Q: The target is dihydroneopterin aldolase from Maricaulis.

Target sequence: MSMIEIEVVGLQMDAALGIHSFELDSRQTILIDVKIQLSGMPQQDSIHETASYDDIADTVRRVIDARHYNLAETLCVTIAEALKALQHVHEVTVAVTKSPRTVACKSVVARVTL

Starting minibinder sequence: DEVKLSKYEIKLIKNLVRGAKKYGGKWIVTIPLESPEVLEKFKEFAREEAKKHGVNVSFEEKPDNTLRVTISN

This is the structural model for those sequences.
């Protein structure tokens, strides 16, 4: 069975993220990775199915810009839910990568599959 | 004259190029391989579209009979 899988790797965006007071008035640079599997084969009569690629990045930006998020996990799930609601999406995986501020490691990743 | 790209395939490439140009990152699609003639037309179109917009494109033919296309700015 032929399937279309779309990945967008390394979307760099600034997000209002975290709970510390000194960060409530500044945004953090994060990386977002998205993988989407489309349900079934695209129907022959719809080119709108390819327009969903534009919707992916726009959706991620809208979710990020809509509010402050306390936890990277909440942002990650919210992005995944919004992408899952797009037409013909069978499965979506979202990873949000940030640099931690209080521990000595290169990055922390929240990942969800819906 | 049996070899031509579908409107779906054309739109797919154009959308990946636009996404990579506008948002950055790597934009990747994995699609089933078709006949060798369609495959070469697809690659040719993708290279031309990427060049027109100043982005990079690469291809990987996978053992499971799929093509992975990566476009990046």
């Amino acid at each position: 069975m032929s399937m279309i899988e779309i990945e967008v790797v390394g979307l760099q965006m600034d997000a209002a993220l975290g709970i510390h007071s000194f960060e409530l008035d500044s945004r953090q640079t994060i990386l977002i990775d998205v993988k989407i599997q489309l349900s079934g084969m695209p129907q022959q009569d719809s080119i709108h199915e390819t327009a969903s690629y534009d919707d992916i990045a726009d959706t991620v930006r809208r979710v990020i810009d809509a509010r402050h998020y306390n936890l990277a996990e909440t942002l990650c799930v919210t992005i995944a839910e919004a992408l899952k609601a797009l037409q013909h999406v069978h499965e979506v995986t979202v990873a949000v990568t940030k640099s931690p501020r209080t521990v000595a490691c290169k990055s922390v990743v929240a990942r969800v599959t819906l | 004259d049996e070899v031509k790209l579908s409107k779906y395939e054309i739109k797919l490439i154009k959308n990946l190029v636009r996404g990579a140009k506008k948002y950055g990152g790597k934009w990747i699609v994995t699609i089933p391989l078709e006949s060798p003639e369609v495959l070469e037309k697809f690659k040719e179109f993708a290279r031309e579209e990427a060049k027109k917009h100043g982005v990079n494109v690469s291809f990987e033919e996978k053992p499971d009979n799929t093509l992975r296309v990566t476009i990046s700015n």

A: Every structure and binding effect discussed here is inferred by computation, not measured.

Q: What does the first step, W27H in the binder's first strand, do?

A: It is computed to be favorable, and this variant becomes the current lead. Tryptophan lies against the target's V8, Y53 and A57, while the smaller histidine keeps only V8. Elsewhere, binder K22 gains a salt bridge to target D58, and binder Y23 settles against target M13 and D58. Removing bulk may let the neighboring helix sit better.

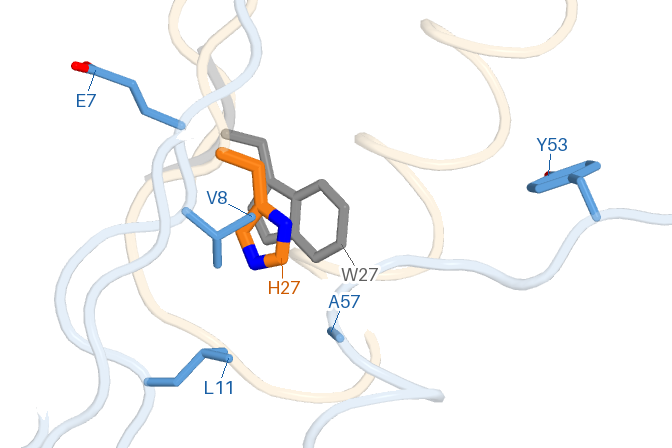
W27H is shown with the old side chain in gray, the new one in orange, and target residues E7, V8, L11, Y53 and A57 in blue. These views use one predicted model apiece and draw its polar contacts as dashes; the text follows the consensus of the predictions, so the two can differ.

Q: What about V29T, on the same strand?

A: The replacement is predicted to be neutral, so valine stays. It only grazes target I4, E5 and I6, whereas the similarly shaped threonine hydrogen-bonds to the E5 backbone. That bond may just repay the cost of taking water away from the hydroxyl.

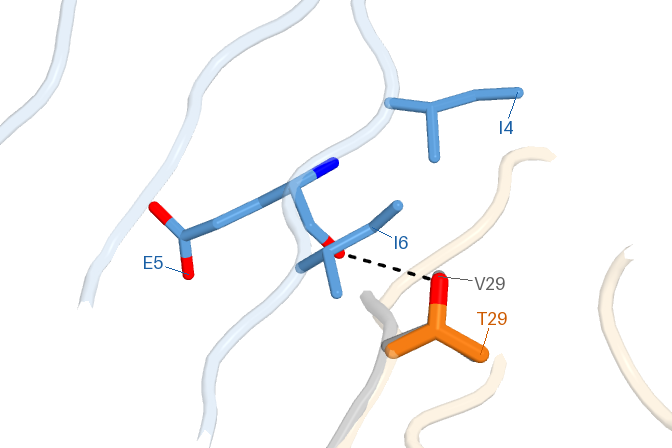
V29T is shown with target I4, E5 and I6.

Q: How does G19K, in the binder's first helix, fare?

A: It underperforms the current lead in silico and is dropped. Glycine scarcely meets target D55. Lysine rests on target D54, hydrogen-bonds to its backbone and forms a salt bridge with D58, while binder N15 gains a hydrogen bond to D54. These added contacts do not explain the loss.

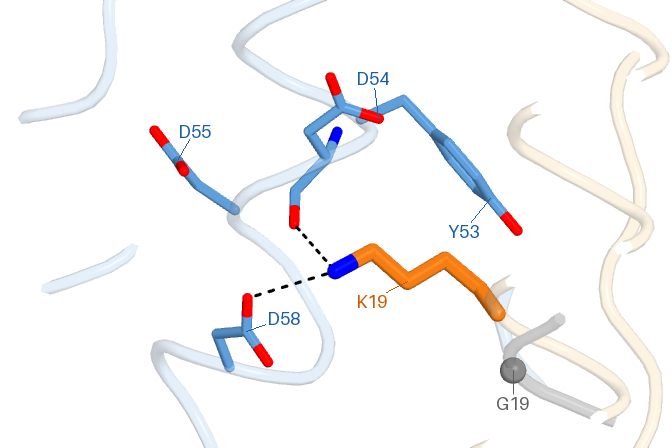
G19K appears beside target Y53, D54, D55 and D58.

Q: And G25R, in the loop before the first strand?

A: Predicted binding is far weaker, so glycine remains. It sits at the fringe of target V9 and G10, and with arginine there is no reliable bound arrangement to inspect. The loop may need glycine's small size or its unusual backbone angles.

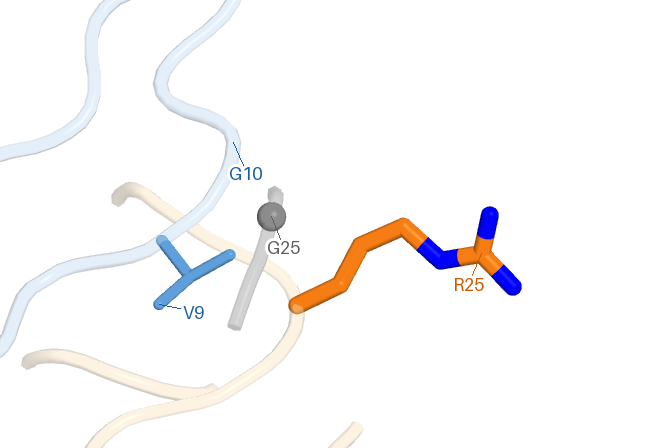
G25R is drawn with target V9 and G10.

Q: What happens with Y8F in the first helix?

A: Predicted binding is much stronger, and Y8F joins W27H in the current lead. Tyrosine lies against target M41 and P42, but phenylalanine meets I4 and Y53 instead. Without its hydroxyl, the ring probably fits more comfortably among these hydrophobic side chains.

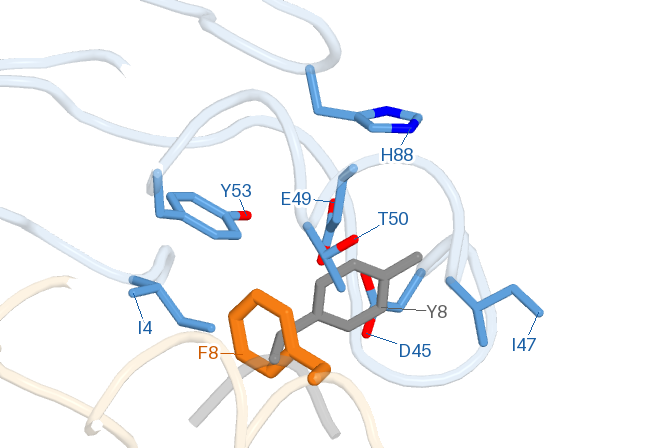
Y8F is shown among target residues including I4, I47, T50 and Y53.

Q: Does P32S, in the first strand, make a difference?

A: It is predicted to be neutral and is not kept. Proline only brushes target I4, and serine does the same to target M3, so there seems to be little contact to lose or gain.

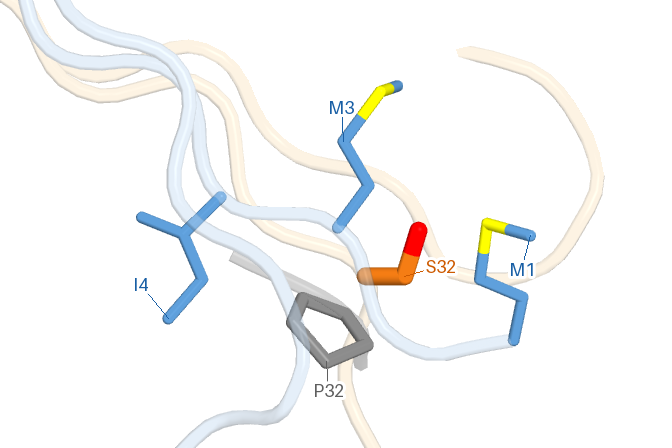
P32S appears with target M1, M3 and I4.

Q: What comes of Y23F in the first helix?

A: This step is computed to be unfavorable, leaving the current lead unchanged. Tyrosine fits against target M13, A57, D58 and R61 and hydrogen-bonds to D58. Phenylalanine, lacking the hydroxyl, loses that bond and the R61 contact. The same chemical change that helps at binder position 8 thus hurts here, plausibly because this hydroxyl has a polar partner.

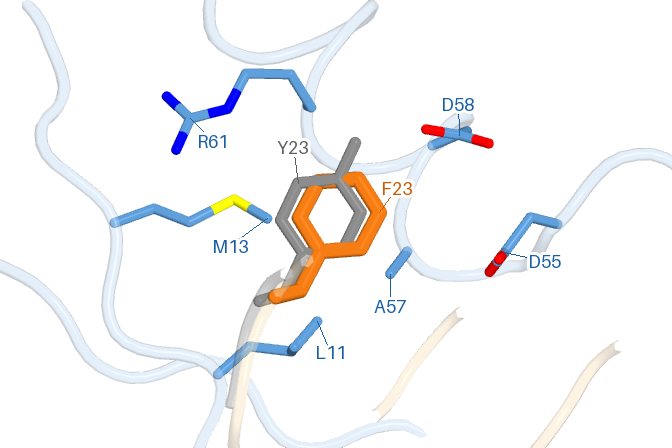
Y23F is drawn with target residues including M13, A57, D58 and R61.

Q: And Y23H at that position?

A: It also underperforms in silico, so tyrosine stays. Histidine retains contact with target A57 and D58, including a hydrogen bond to D58, but gives up M13 and R61. A hydrogen bond alone appears insufficient. Both replacements lose R61, which suggests that tyrosine's full reach matters.

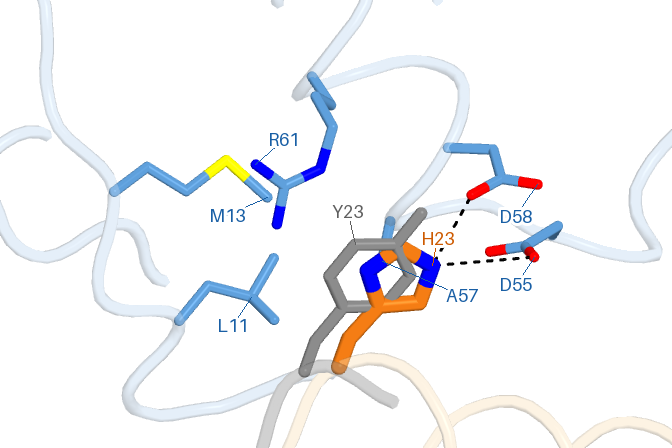
Y23H is shown with target residues including M13, A57, D58 and R61.

Q: Back on the first strand, how does V29N do?

A: It is predicted to be strongly deleterious and is discarded. Valine's light contact with target I4, E5 and I6 gives way to a complex that cannot be placed with confidence. Since threonine is tolerated, the position may need a beta-branched side chain, which favors strand geometry more than asparagine does.

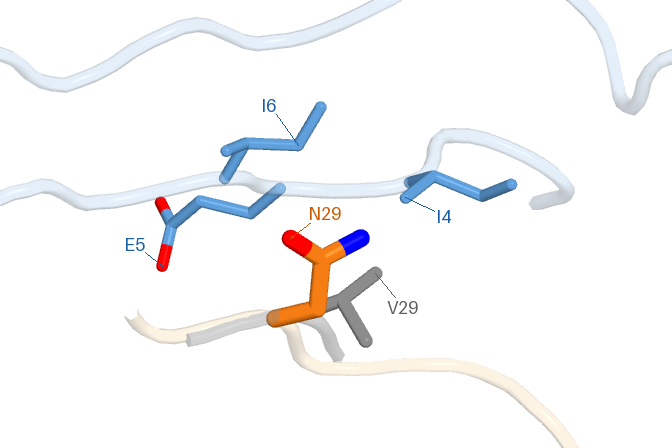
V29N appears beside target I4, E5 and I6.

Q: What is the effect of F8I?

A: Predicted binding is weaker, and phenylalanine is retained. The ring rests on target I4 and Y53, whereas isoleucine hardly reaches I4 and M41. New contacts from binder R18 to target D54 and from binder Y23 to target L11 do not compensate. Hydrophobicity without the ring's size and shape seems inadequate.

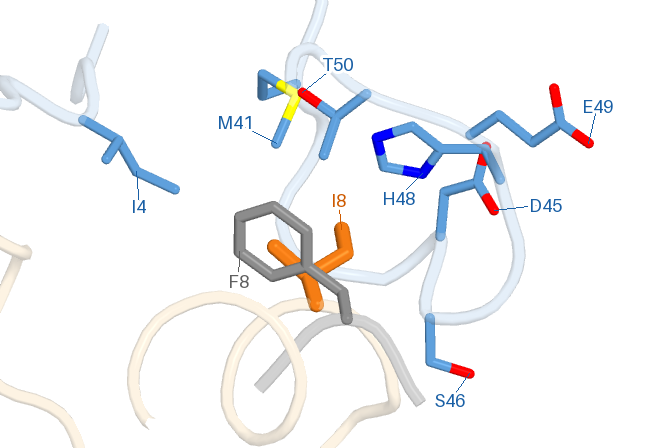
F8I is drawn among target residues including I4, M41, H48 and T50.

Q: How about K26D, in the first strand?

A: It outperforms the current lead in silico and is carried forward. Either residue makes a backbone hydrogen bond with the backbone of target V9, and the gain in contact lies elsewhere, between binder P32 and target S2. Reversing the charge might help electrostatically, but the local contacts do not reveal a reason.

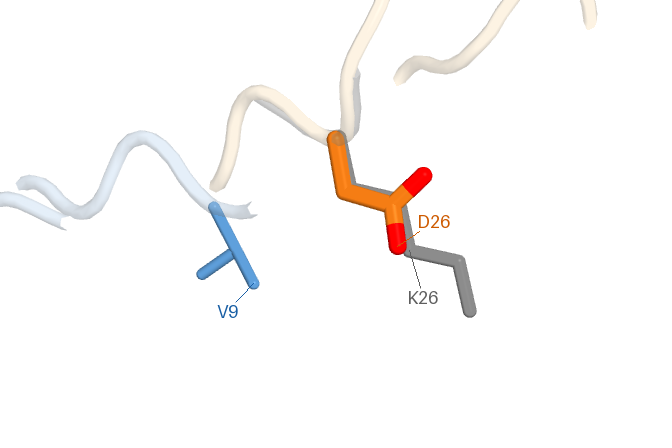
K26D is shown with target V9.

Q: What does E34S, in a binder loop, do?

A: Predicted binding is essentially unchanged, so glutamate stays. Neither side chain makes lasting contact with the target, which fits a position outside the interface.

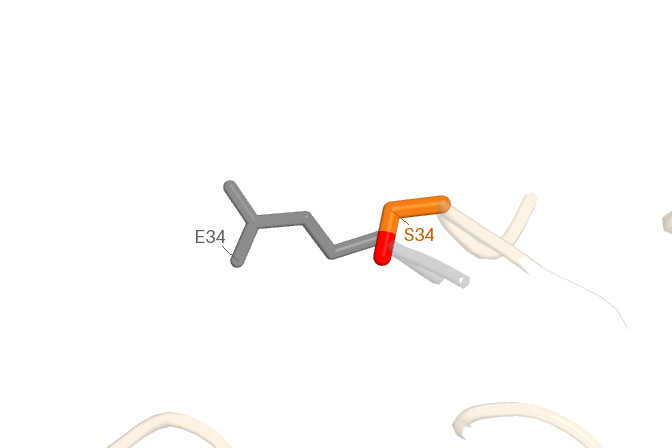
E34S is shown with no target residue near enough to draw.

Q: And R18F in the first helix?

A: This replacement is predicted to be neutral and is not adopted. Arginine forms salt bridges with target D55 and D58, while phenylalanine simply leans on D55. Those bridges may be worth little overall, as is common where water competes for charges, or the ring's contact may offset their loss.

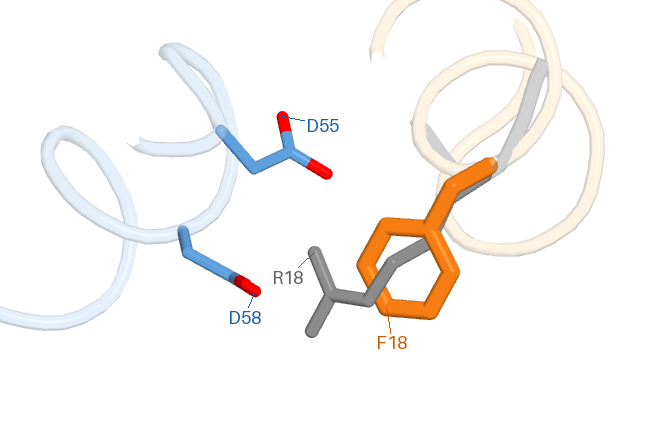
R18F appears with target D55 and D58.

Q: How does F8Q compare with the current lead?

A: It is computed to be highly unfavorable and is set aside. In the current lead, phenylalanine nestles against target I4 and L38, but glutamine contacts H48 instead. A polar amide is probably a poor match for that hydrophobic patch, consistent with a larger penalty than isoleucine incurs.

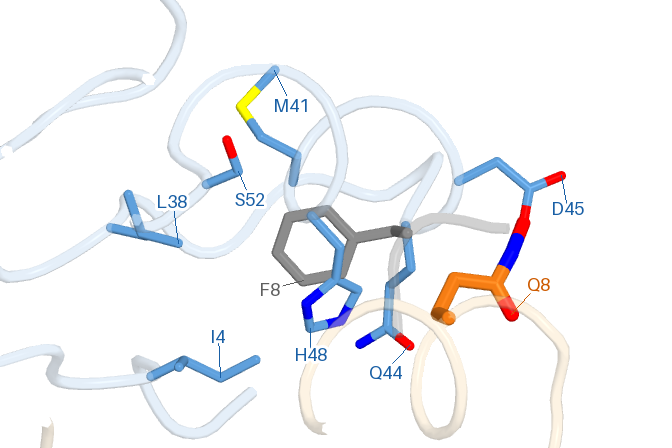
F8Q is drawn among target residues including I4, L38, M41 and H48.

Q: What about P32Y?

A: It is predicted to be deleterious, so proline remains. Proline now sits against target S2 and I4. Tyrosine keeps only S2, and binder L12 also loses its contact with target I6. Given that serine is tolerated in an earlier lead, the trouble may be tyrosine's bulk shifting the interface.

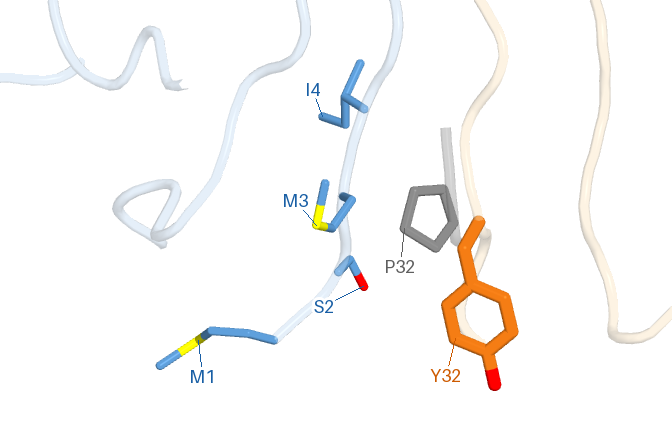
P32Y is shown beside target M1, S2, M3 and I4.

Q: What follows from N15S in the first helix?

A: It performs about the same in silico, and asparagine is kept. Both residues merely skim target Y53 and D55, so exchanging one small polar side chain for another apparently matters little.

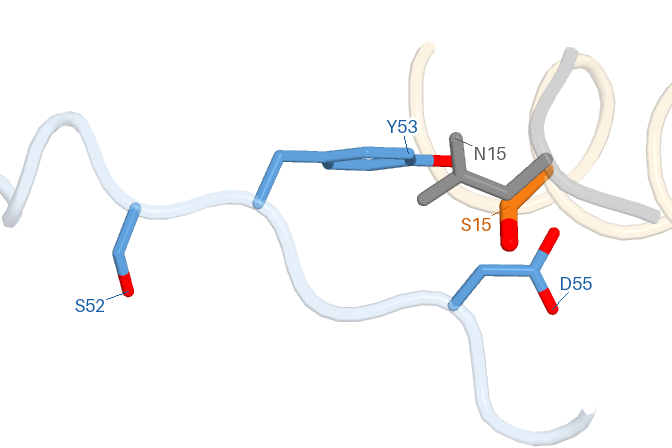
N15S appears with target S52, Y53 and D55.

Q: Which design comes out best overall?

A: The one carrying W27H+Y8F+K26D. Its predicted binding is far stronger than the starting design's, and its interface is modelled with confidence.

Final sequence: DEVKLSKFEIKLIKNLVRGAKKYGGDHIVTIPLESPEVLEKFKEFAREEAKKHGVNVSFEEKPDNTLRVTISN

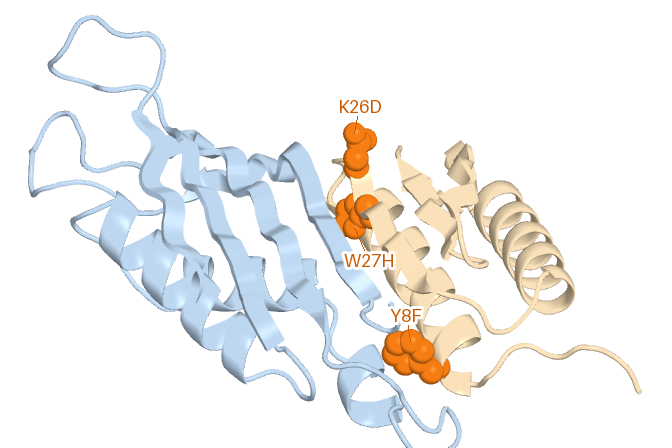
The whole final complex is shown with the target in pale blue, the binder in pale orange, and the side chains changed by W27H+Y8F+K26D as orange spheres.

Q: What does this target want from a binder?

A: The predictions favor a strand paired with the target's own, with backbone hydrogen bonds from binder D26, I28 and T30 to target V9, E7 and E5, respectively. Around that pairing, binder I31 and P32 cover target I4, and binder R68 forms a salt bridge with target E7. Along the binder strand, aspartate is preferred to lysine at 26, histidine to tryptophan at 27, and a beta-branched residue suits 29.

On the binder helix, they favor a nonpolar aromatic ring at 8, against target I4 and L38, and tyrosine at 23, spanning target M13, A57 and R61 while hydrogen-bonding to D58. Binder positions 15, 18 and 34 tolerate the replacements tried.

The predictions argue against polar or smaller side chains at binder position 8, shorter rings at 23, asparagine at 29, a bulky ring at 32, and long basic residues in place of G19 or G25. Extra polar contacts alone do not ensure stronger predicted binding.